Variants of a minibinder against Cloacibacillus Skp

The target was the molecular chaperone Skp from Cloacibacillus.

Target sequence: MNIKKAAASILAAAIAAASPFSPLPARAQEVAVVDVVRVVDASVPGKAGQRYIDGLKKELDAELENFKKSLGEIKEDDPRLARKQAQLSARYQSEFSRVTGLLTAELRRVTSEWLNGNKQGATVVIPAGTTLAAAPESDVNAEILRRLNTAAIDFSLKETGKGDRVK

Starting minibinder, 82 residues: MKEELIEKLEKLIQKAVLVYSDWRNFNFLNELFNQVKQFKDDPIILETVIENYKKRMKEYVGDNEEFLKLAKEFIKTAKEIL

Modelled complex:
Amino acid sequence: MNIKKAAASILAAAIAAASPFSPLPARAQEVAVVDVVRVVDASVPGKAGQRYIDGLKKELDAELENFKKSLGEIKEDDPRLARKQAQLSARYQSEFSRVTGLLTAELRRVTSEWLNGNKQGATVVIPAGTTLAAAPESDVNAEILRRLNTAAIDFSLKETGKGDRVK
Amino acid sequence: MKEELIEKLEKLIQKAVLVYSDWRNFNFLNELFNQVKQFKDDPIILETVIENYKKRMKEYVGDNEEFLKLAKEFIKTAKEIL
Repeated sequence: MNIKKAAASILAAAIAAASPFSPLPARAQEVAVVDVVRVVDASVPGKAGQRYIDGLKKELDAELENFKKSLGEIKEDDPRLARKQAQLSARYQSEFSRVTGLLTAELRRVTSEWLNGNKQGATVVIPAGTTLAAAPESDVNAEILRRLNTAAIDFSLKETGKGDRVK
Repeated sequence: MKEELIEKLEKLIQKAVLVYSDWRNFNFLNELFNQVKQFKDDPIILETVIENYKKRMKEYVGDNEEFLKLAKEFIKTAKEIL
């Protein structure tokens, strides 16, 4: 599973936390680096999210295919097909955003917990995708992965649509 | 501001939902879109993000030529925000 949205969210947080353009060169022990895509993809919850989204995509592809067959011979730009494609794309994007948001929140949580108790002296964790280079000692992938693997995320919780609750 | 460019990028994402062959194709481009929206007013960060994604585009898109065409157009349009 590849959680690019999780990486994007982590990138934003990490970049905002760091001073713009390295006013000080960070030692590996003061800055830690996580390859978010690799960590989430290898993780238990990341793989579960991928399976959930793959299942949704297959369902939507099948729905689109059946819709096309029900229309017979049509042009690629048929308005009925275009409307159906937009509907399915919106459903997919909504679910994709929800799933990756759950993964991002969990990644942020375990990363913060590691950061608060780490013995390396790290004060910030940044995503590898935003770095030009990083020393191997700054890499905390294995530790973050191990923590993320203990997370349990229920991707099927869709009916919280009363979203003006707390938080 | 670059709101027309963001709308154009969003339409490309919508098309990408329909043509990807691997969820990693889509995740790659959608993540780039989110970062473009977040950093559209920070050209140094935005340029770094776009260049990192451009370098890795083939890795995540693979042999999906229809998606690759969309991704290239996406990156070209995102660079216009700079």

All structures and binding outcomes described here were predicted by computation, and none was measured.

In round 1, the I13L variant looked like a better binder than the starting design in the prediction. Position 13 lies in the binder's first helix, where isoleucine and leucine alike only grazed target Gln93. The binder shifted on the target, however, and its Val49 came to rest against target Thr130. Moving the branch point of the side chain may have changed how the helices settled, since the local contact did not explain the gain. The variant became the running best.

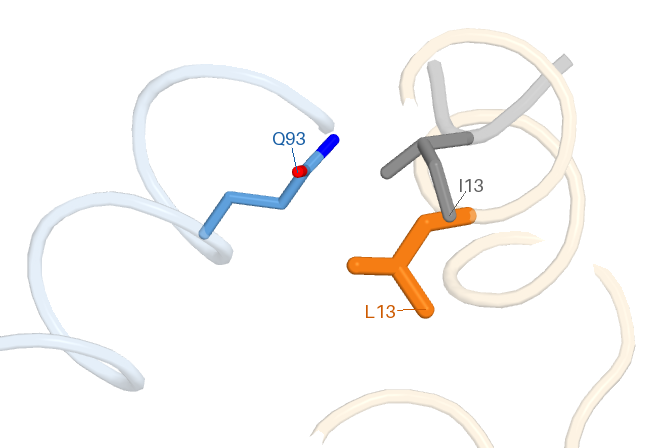
I13L beside target Gln93, with the old side chain in gray, the new one in orange and the target residue in blue. Only one of the repeated predictions is pictured each time, with dashes for its possible hydrogen bonds; the text counts only contacts that most of the models share.

Round 2 tested W23Y/R56D, which amounted to a neutral change in predicted binding. Binder Trp23, in the second helix, had lain against target Gly49, Gln50, Ile53, Phe96 and Leu103, and the smaller tyrosine kept only Gln50, Ile53 and Phe96. In the third helix, binder Arg56 had formed a salt bridge with target Asp35 while sitting near the like charge of target Arg38, whereas aspartate found no lasting partner. Relief of that repulsion may have offset the lost contacts. Neither replacement was kept.

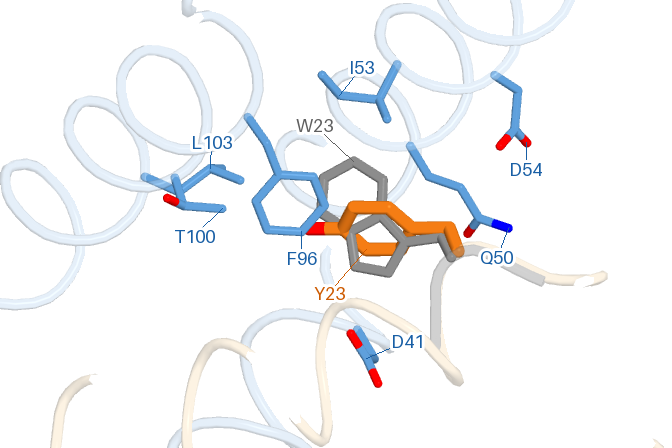
W23Y among target Asp41, Gln50, Ile53, Asp54, Phe96, Thr100 and Leu103.

The F26H variant of round 3 was dropped, as it was predicted to bind far worse. Phe26, in the binder's second helix, had nestled against the aromatic rings of target Tyr92 and Phe96. With histidine there, the binder could not be placed reliably. A smaller, more polar ring was probably a poor match for this hydrophobic surface.

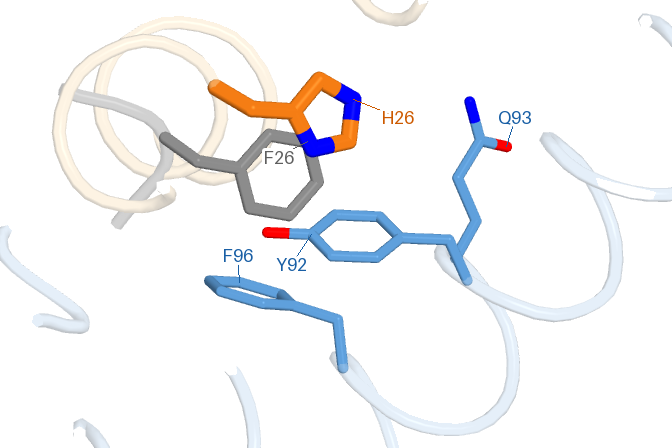
F26H with target Tyr92, Gln93 and Phe96.

Round 4 compared Q35L with the running best, and the computed outcome was flat for binding. Gln35, in the binder's second helix, had brushed target Gly129 and Thr130, and leucine made only a glancing contact with Thr130. Added hydrophobicity apparently offered little without closer packing, and Gln35 stayed.

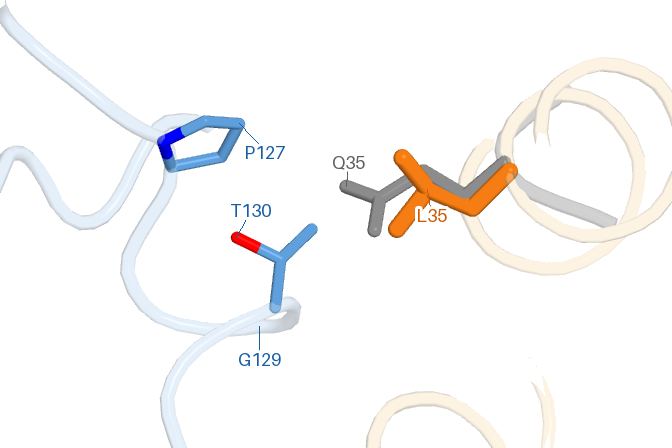
Q35L near target Pro127, Gly129 and Thr130.

In round 5, the binder bearing N27T was predicted to engage the target less tightly than the running best. Asn27, in the binder's second helix, had leaned on target Phe96, and the threonine variant gave no dependable binding geometry. Threonine branches close to the backbone, which may have suited both the helix and the fit against that ring less well. The replacement was discarded.

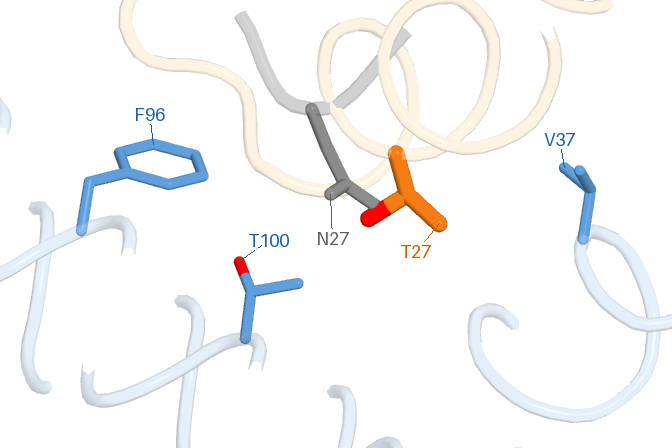
N27T with target Val37, Phe96 and Thr100.

In round 6, the modelled E59Q variant looked like a worse binder than the running best. Glu59, in the binder's third helix, had formed a salt bridge with target Arg38, and the variant's position on the target was uncertain. Glutamine has nearly the shape of glutamate but no charge, so loss of the ion pair was the likely cause. Glu59 was retained.

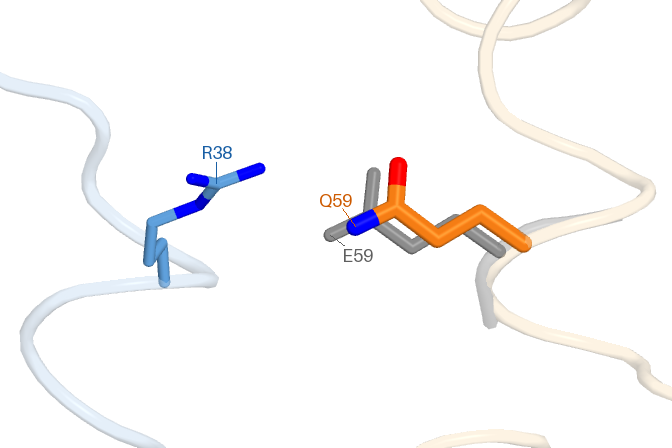
E59Q beside target Arg38, with the variant laid onto the earlier design's pose.

L18F, in round 7, was best regarded as a neutral replacement for predicted binding. Leu18, in the binder's first helix, had rested on target Gln85, and phenylalanine also reached target Leu60, Leu64 and Leu88. Elsewhere, binder Gln14 gained contact with target Ala86 but lost its backbone hydrogen bond to target Ser89, while binder Glu31 and Phe39 parted from target Val37 and Thr130, respectively. The larger ring seemed to gain local packing at the expense of other sites, and it was not adopted.

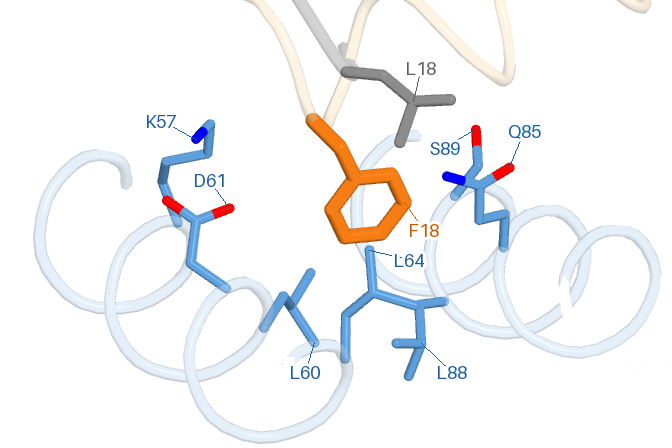
L18F among target Lys57, Leu60, Asp61, Leu64, Gln85, Leu88 and Ser89.

The L13S variant of round 8 was set aside, with weaker predicted binding. Binder Leu13 had made only marginal contact with target Gln93, yet serine left the complex without a trustworthy arrangement. So slight a contact did not account for the loss. A hydrophobic residue here may have supported the binder's own helices in a way that a small polar one could not.

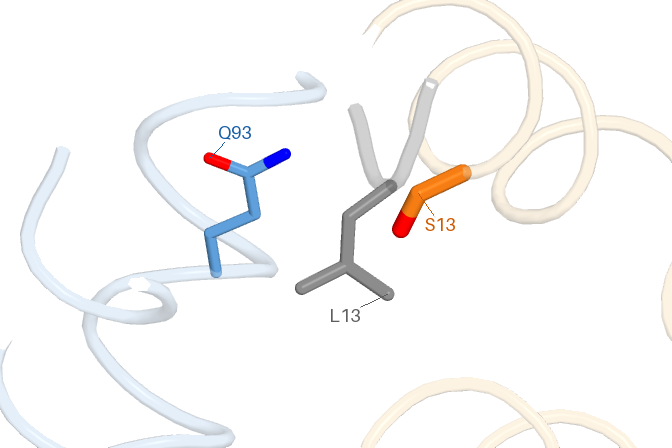
L13S beside target Gln93.

Round 9 set L18V/F26V against the running best, and the computed outcome was strongly negative for binding. Binder Leu18 had met target Gln85, and binder Phe26 had covered target Tyr92 and Phe96. No convincing complex emerged with the two valines, which are shorter and less favorable in helices. Loss of the ring at position 26 would fit the result for F26H, although the two replacements were not separated. Both were rejected.

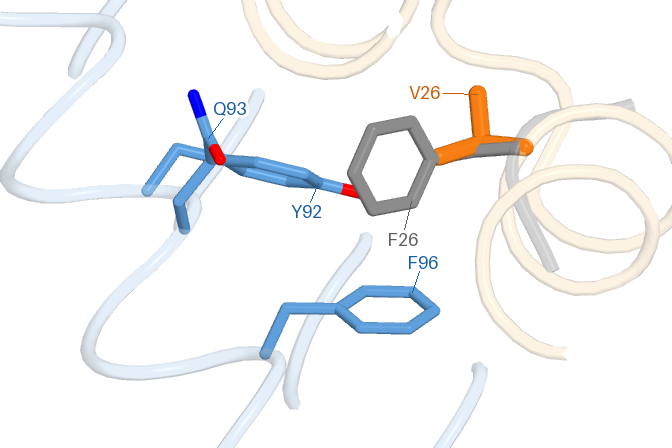
F26V with target Tyr92, Gln93 and Phe96, the variant laid onto the earlier design's pose.

In round 10, the binder bearing Y20K/Q35Y was predicted to engage the target far more tightly than the running best. Tyr20, in the loop after the binder's first helix, had packed against target Lys57 and Tyr92 and hydrogen-bonded to the latter, whereas lysine only skimmed Lys57. At binder position 35, tyrosine settled onto target Thr130, which glutamine had hardly reached. Backbone hydrogen bonds also appeared from binder Val19 to target Lys57 and from binder Trp23 to target Asp54, and binder Arg56 packed against target Arg38. Removing one ring may have let the loop sit closer while adding another improved the fit at Thr130, but neither could be credited alone. Both replacements were carried forward.

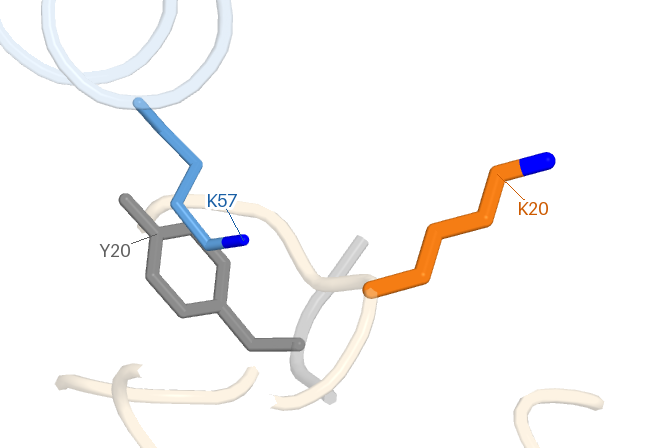
Y20K beside target Lys57, with the old binder laid onto the new pose.

Round 11 tested R56D alone, and in the prediction it looked like neither a better nor a worse binder than the running best. Binder Arg56 had paired with target Asp35 while lying against the similarly charged target Arg38. Aspartate formed a salt bridge with Arg38 instead. With opposite charges close together on the target, one ion pair apparently substituted for the other. Arg56 remained.

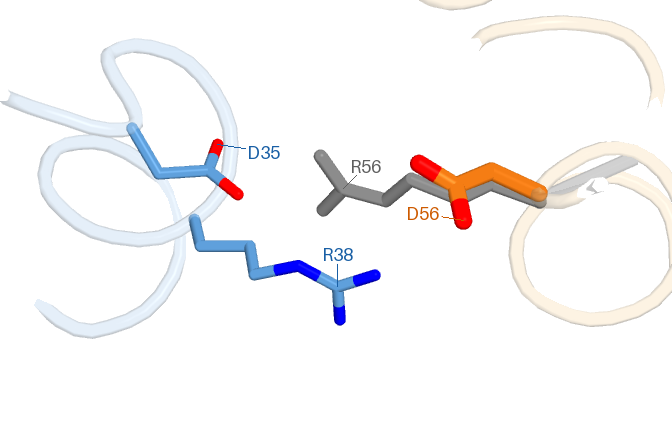
R56D with target Asp35 and Arg38.

F26Y, in round 12, counted as an upgrade to predicted binding. Binder Tyr26 preserved the packing of phenylalanine against target Tyr92 and Phe96 and added a hydrogen bond to target Gln93. Unlike histidine or valine, tyrosine retained the six-membered ring, and its hydroxyl probably supplied the gain by reaching a polar neighbor of the aromatic patch. This variant became the running best.

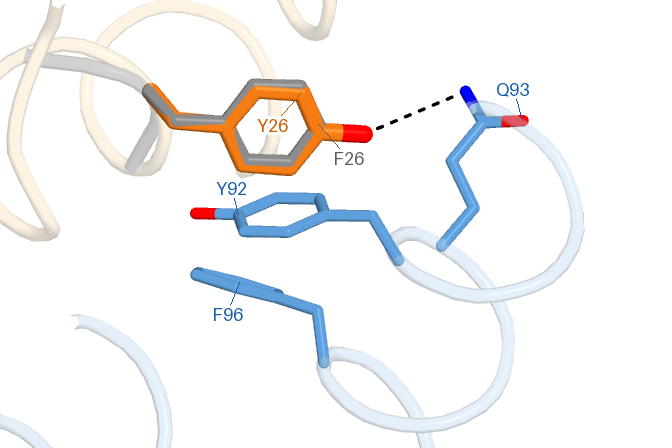
F26Y with target Tyr92, Gln93 and Phe96.

The K20Y/Y35T variant of round 13 was dropped, with far weaker binding expected. Binder Lys20 had lightly touched target Lys57, and binder Tyr35 had rested on target Thr130. The variant could not be positioned with any certainty. Threonine may have been too short to replace the ring, and the restored Tyr20 may have crowded the loop. Earlier designs had accommodated Tyr20, which cast some suspicion on Thr35, but the two positions again changed together.

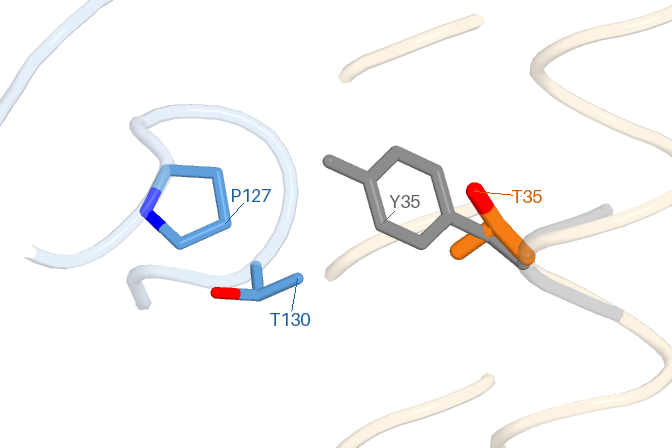
Y35T near target Pro127 and Thr130, with the variant laid onto the earlier design's pose.

For D22T/R56D in round 14, the computed outcome against the running best was negative for binding. At binder loop position 22, aspartate and threonine both lay at the fringe of target Asp54. Binder Arg56 had contacted target Asp35 and Arg38, whereas Asp56 this time packed against target Lys4 and formed a salt bridge with it. R56D alone had been neutral, which pointed toward D22T, although that test preceded F26Y and gave Asp56 a different partner. The pair was not kept.

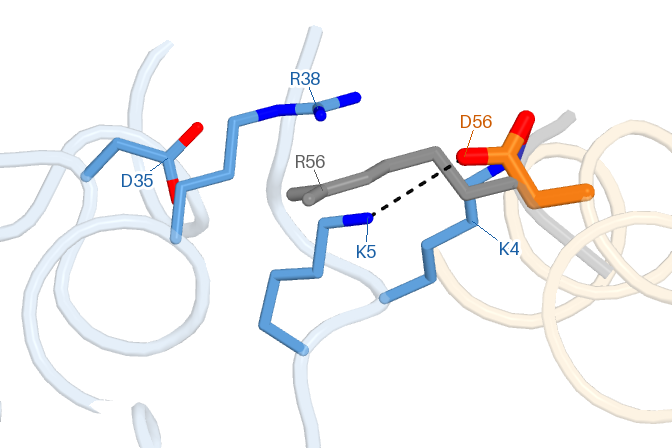
R56D with target Lys4, Lys5, Asp35 and Arg38.

In round 15, the binder bearing D22V was predicted to engage the target far less tightly than the running best. Valine, like aspartate, scarcely met target Asp54. However, binder Trp23 lost its hydrogen bond to target Asp41 and its contact with target Gly49, and binder Gln14 lost its backbone hydrogen bond to target Ser89. Aspartate often caps the start of a helix, so Asp22 may have held the second helix and Trp23 in place. Threonine can also cap a helix while valine cannot, consistent with the milder loss in round 14. Asp22 was retained.

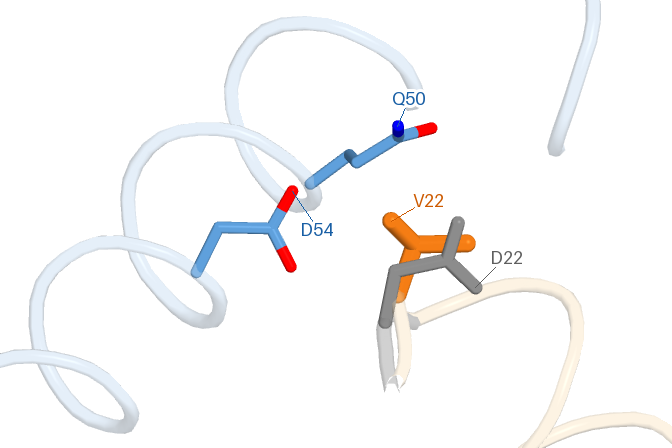
D22V near target Gln50 and Asp54.

The best design overall was that of round 12, which carried I13L/Y20K/F26Y/Q35Y. It was predicted to bind far better than the starting design, and its interface was modelled with confidence.

Final sequence: MKEELIEKLEKLLQKAVLVKSDWRNYNFLNELFNYVKQFKDDPIILETVIENYKKRMKEYVGDNEEFLKLAKEFIKTAKEIL

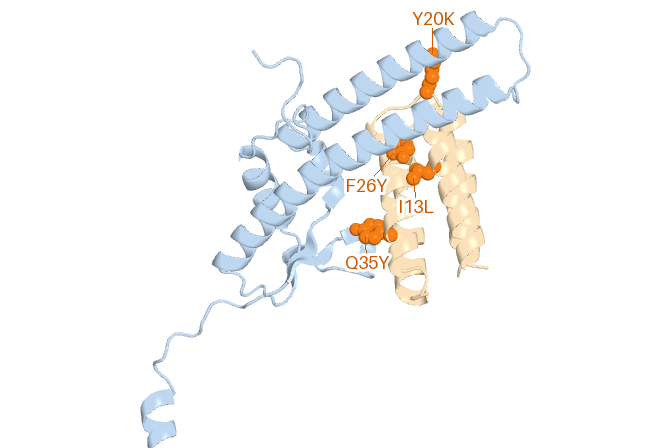
The final complex, with the target in pale blue, the binder in pale orange and the side chains that differ from the start as orange spheres.

Taken together, the predictions favored a binder that covered the target's helical surface around Tyr92 and Phe96 with aromatic side chains. Binder position 26 did best with tyrosine, which combined ring packing with a hydrogen bond to target Gln93. Binder Trp23 spread across target residues including Ile53, Phe96, Val99 and Leu103 and hydrogen-bonded to target Asp41, although tyrosine was tolerated there alongside R56D. Asparagine was preferred to threonine at binder position 27, also against Phe96. Lysine at binder position 20 and tyrosine at 35 were favored as a pair, with backbone hydrogen bonds to target Asp54 and Lys57 and a ring on target Thr130.

The predictions also favored a negative charge at binder position 59, facing target Arg38, while position 56 accepted either charge. Leucine at binder position 13 and aspartate at 22 were preferred despite minimal target contact, probably as structural supports. Extra bulk at 18 and leucine at 35 brought no predicted gain. The changes to avoid in the binder were smaller side chains at 26, serine at 13, loss of the charge at 59, threonine at 27, valine and possibly threonine at 22, and Tyr20 combined with Thr35.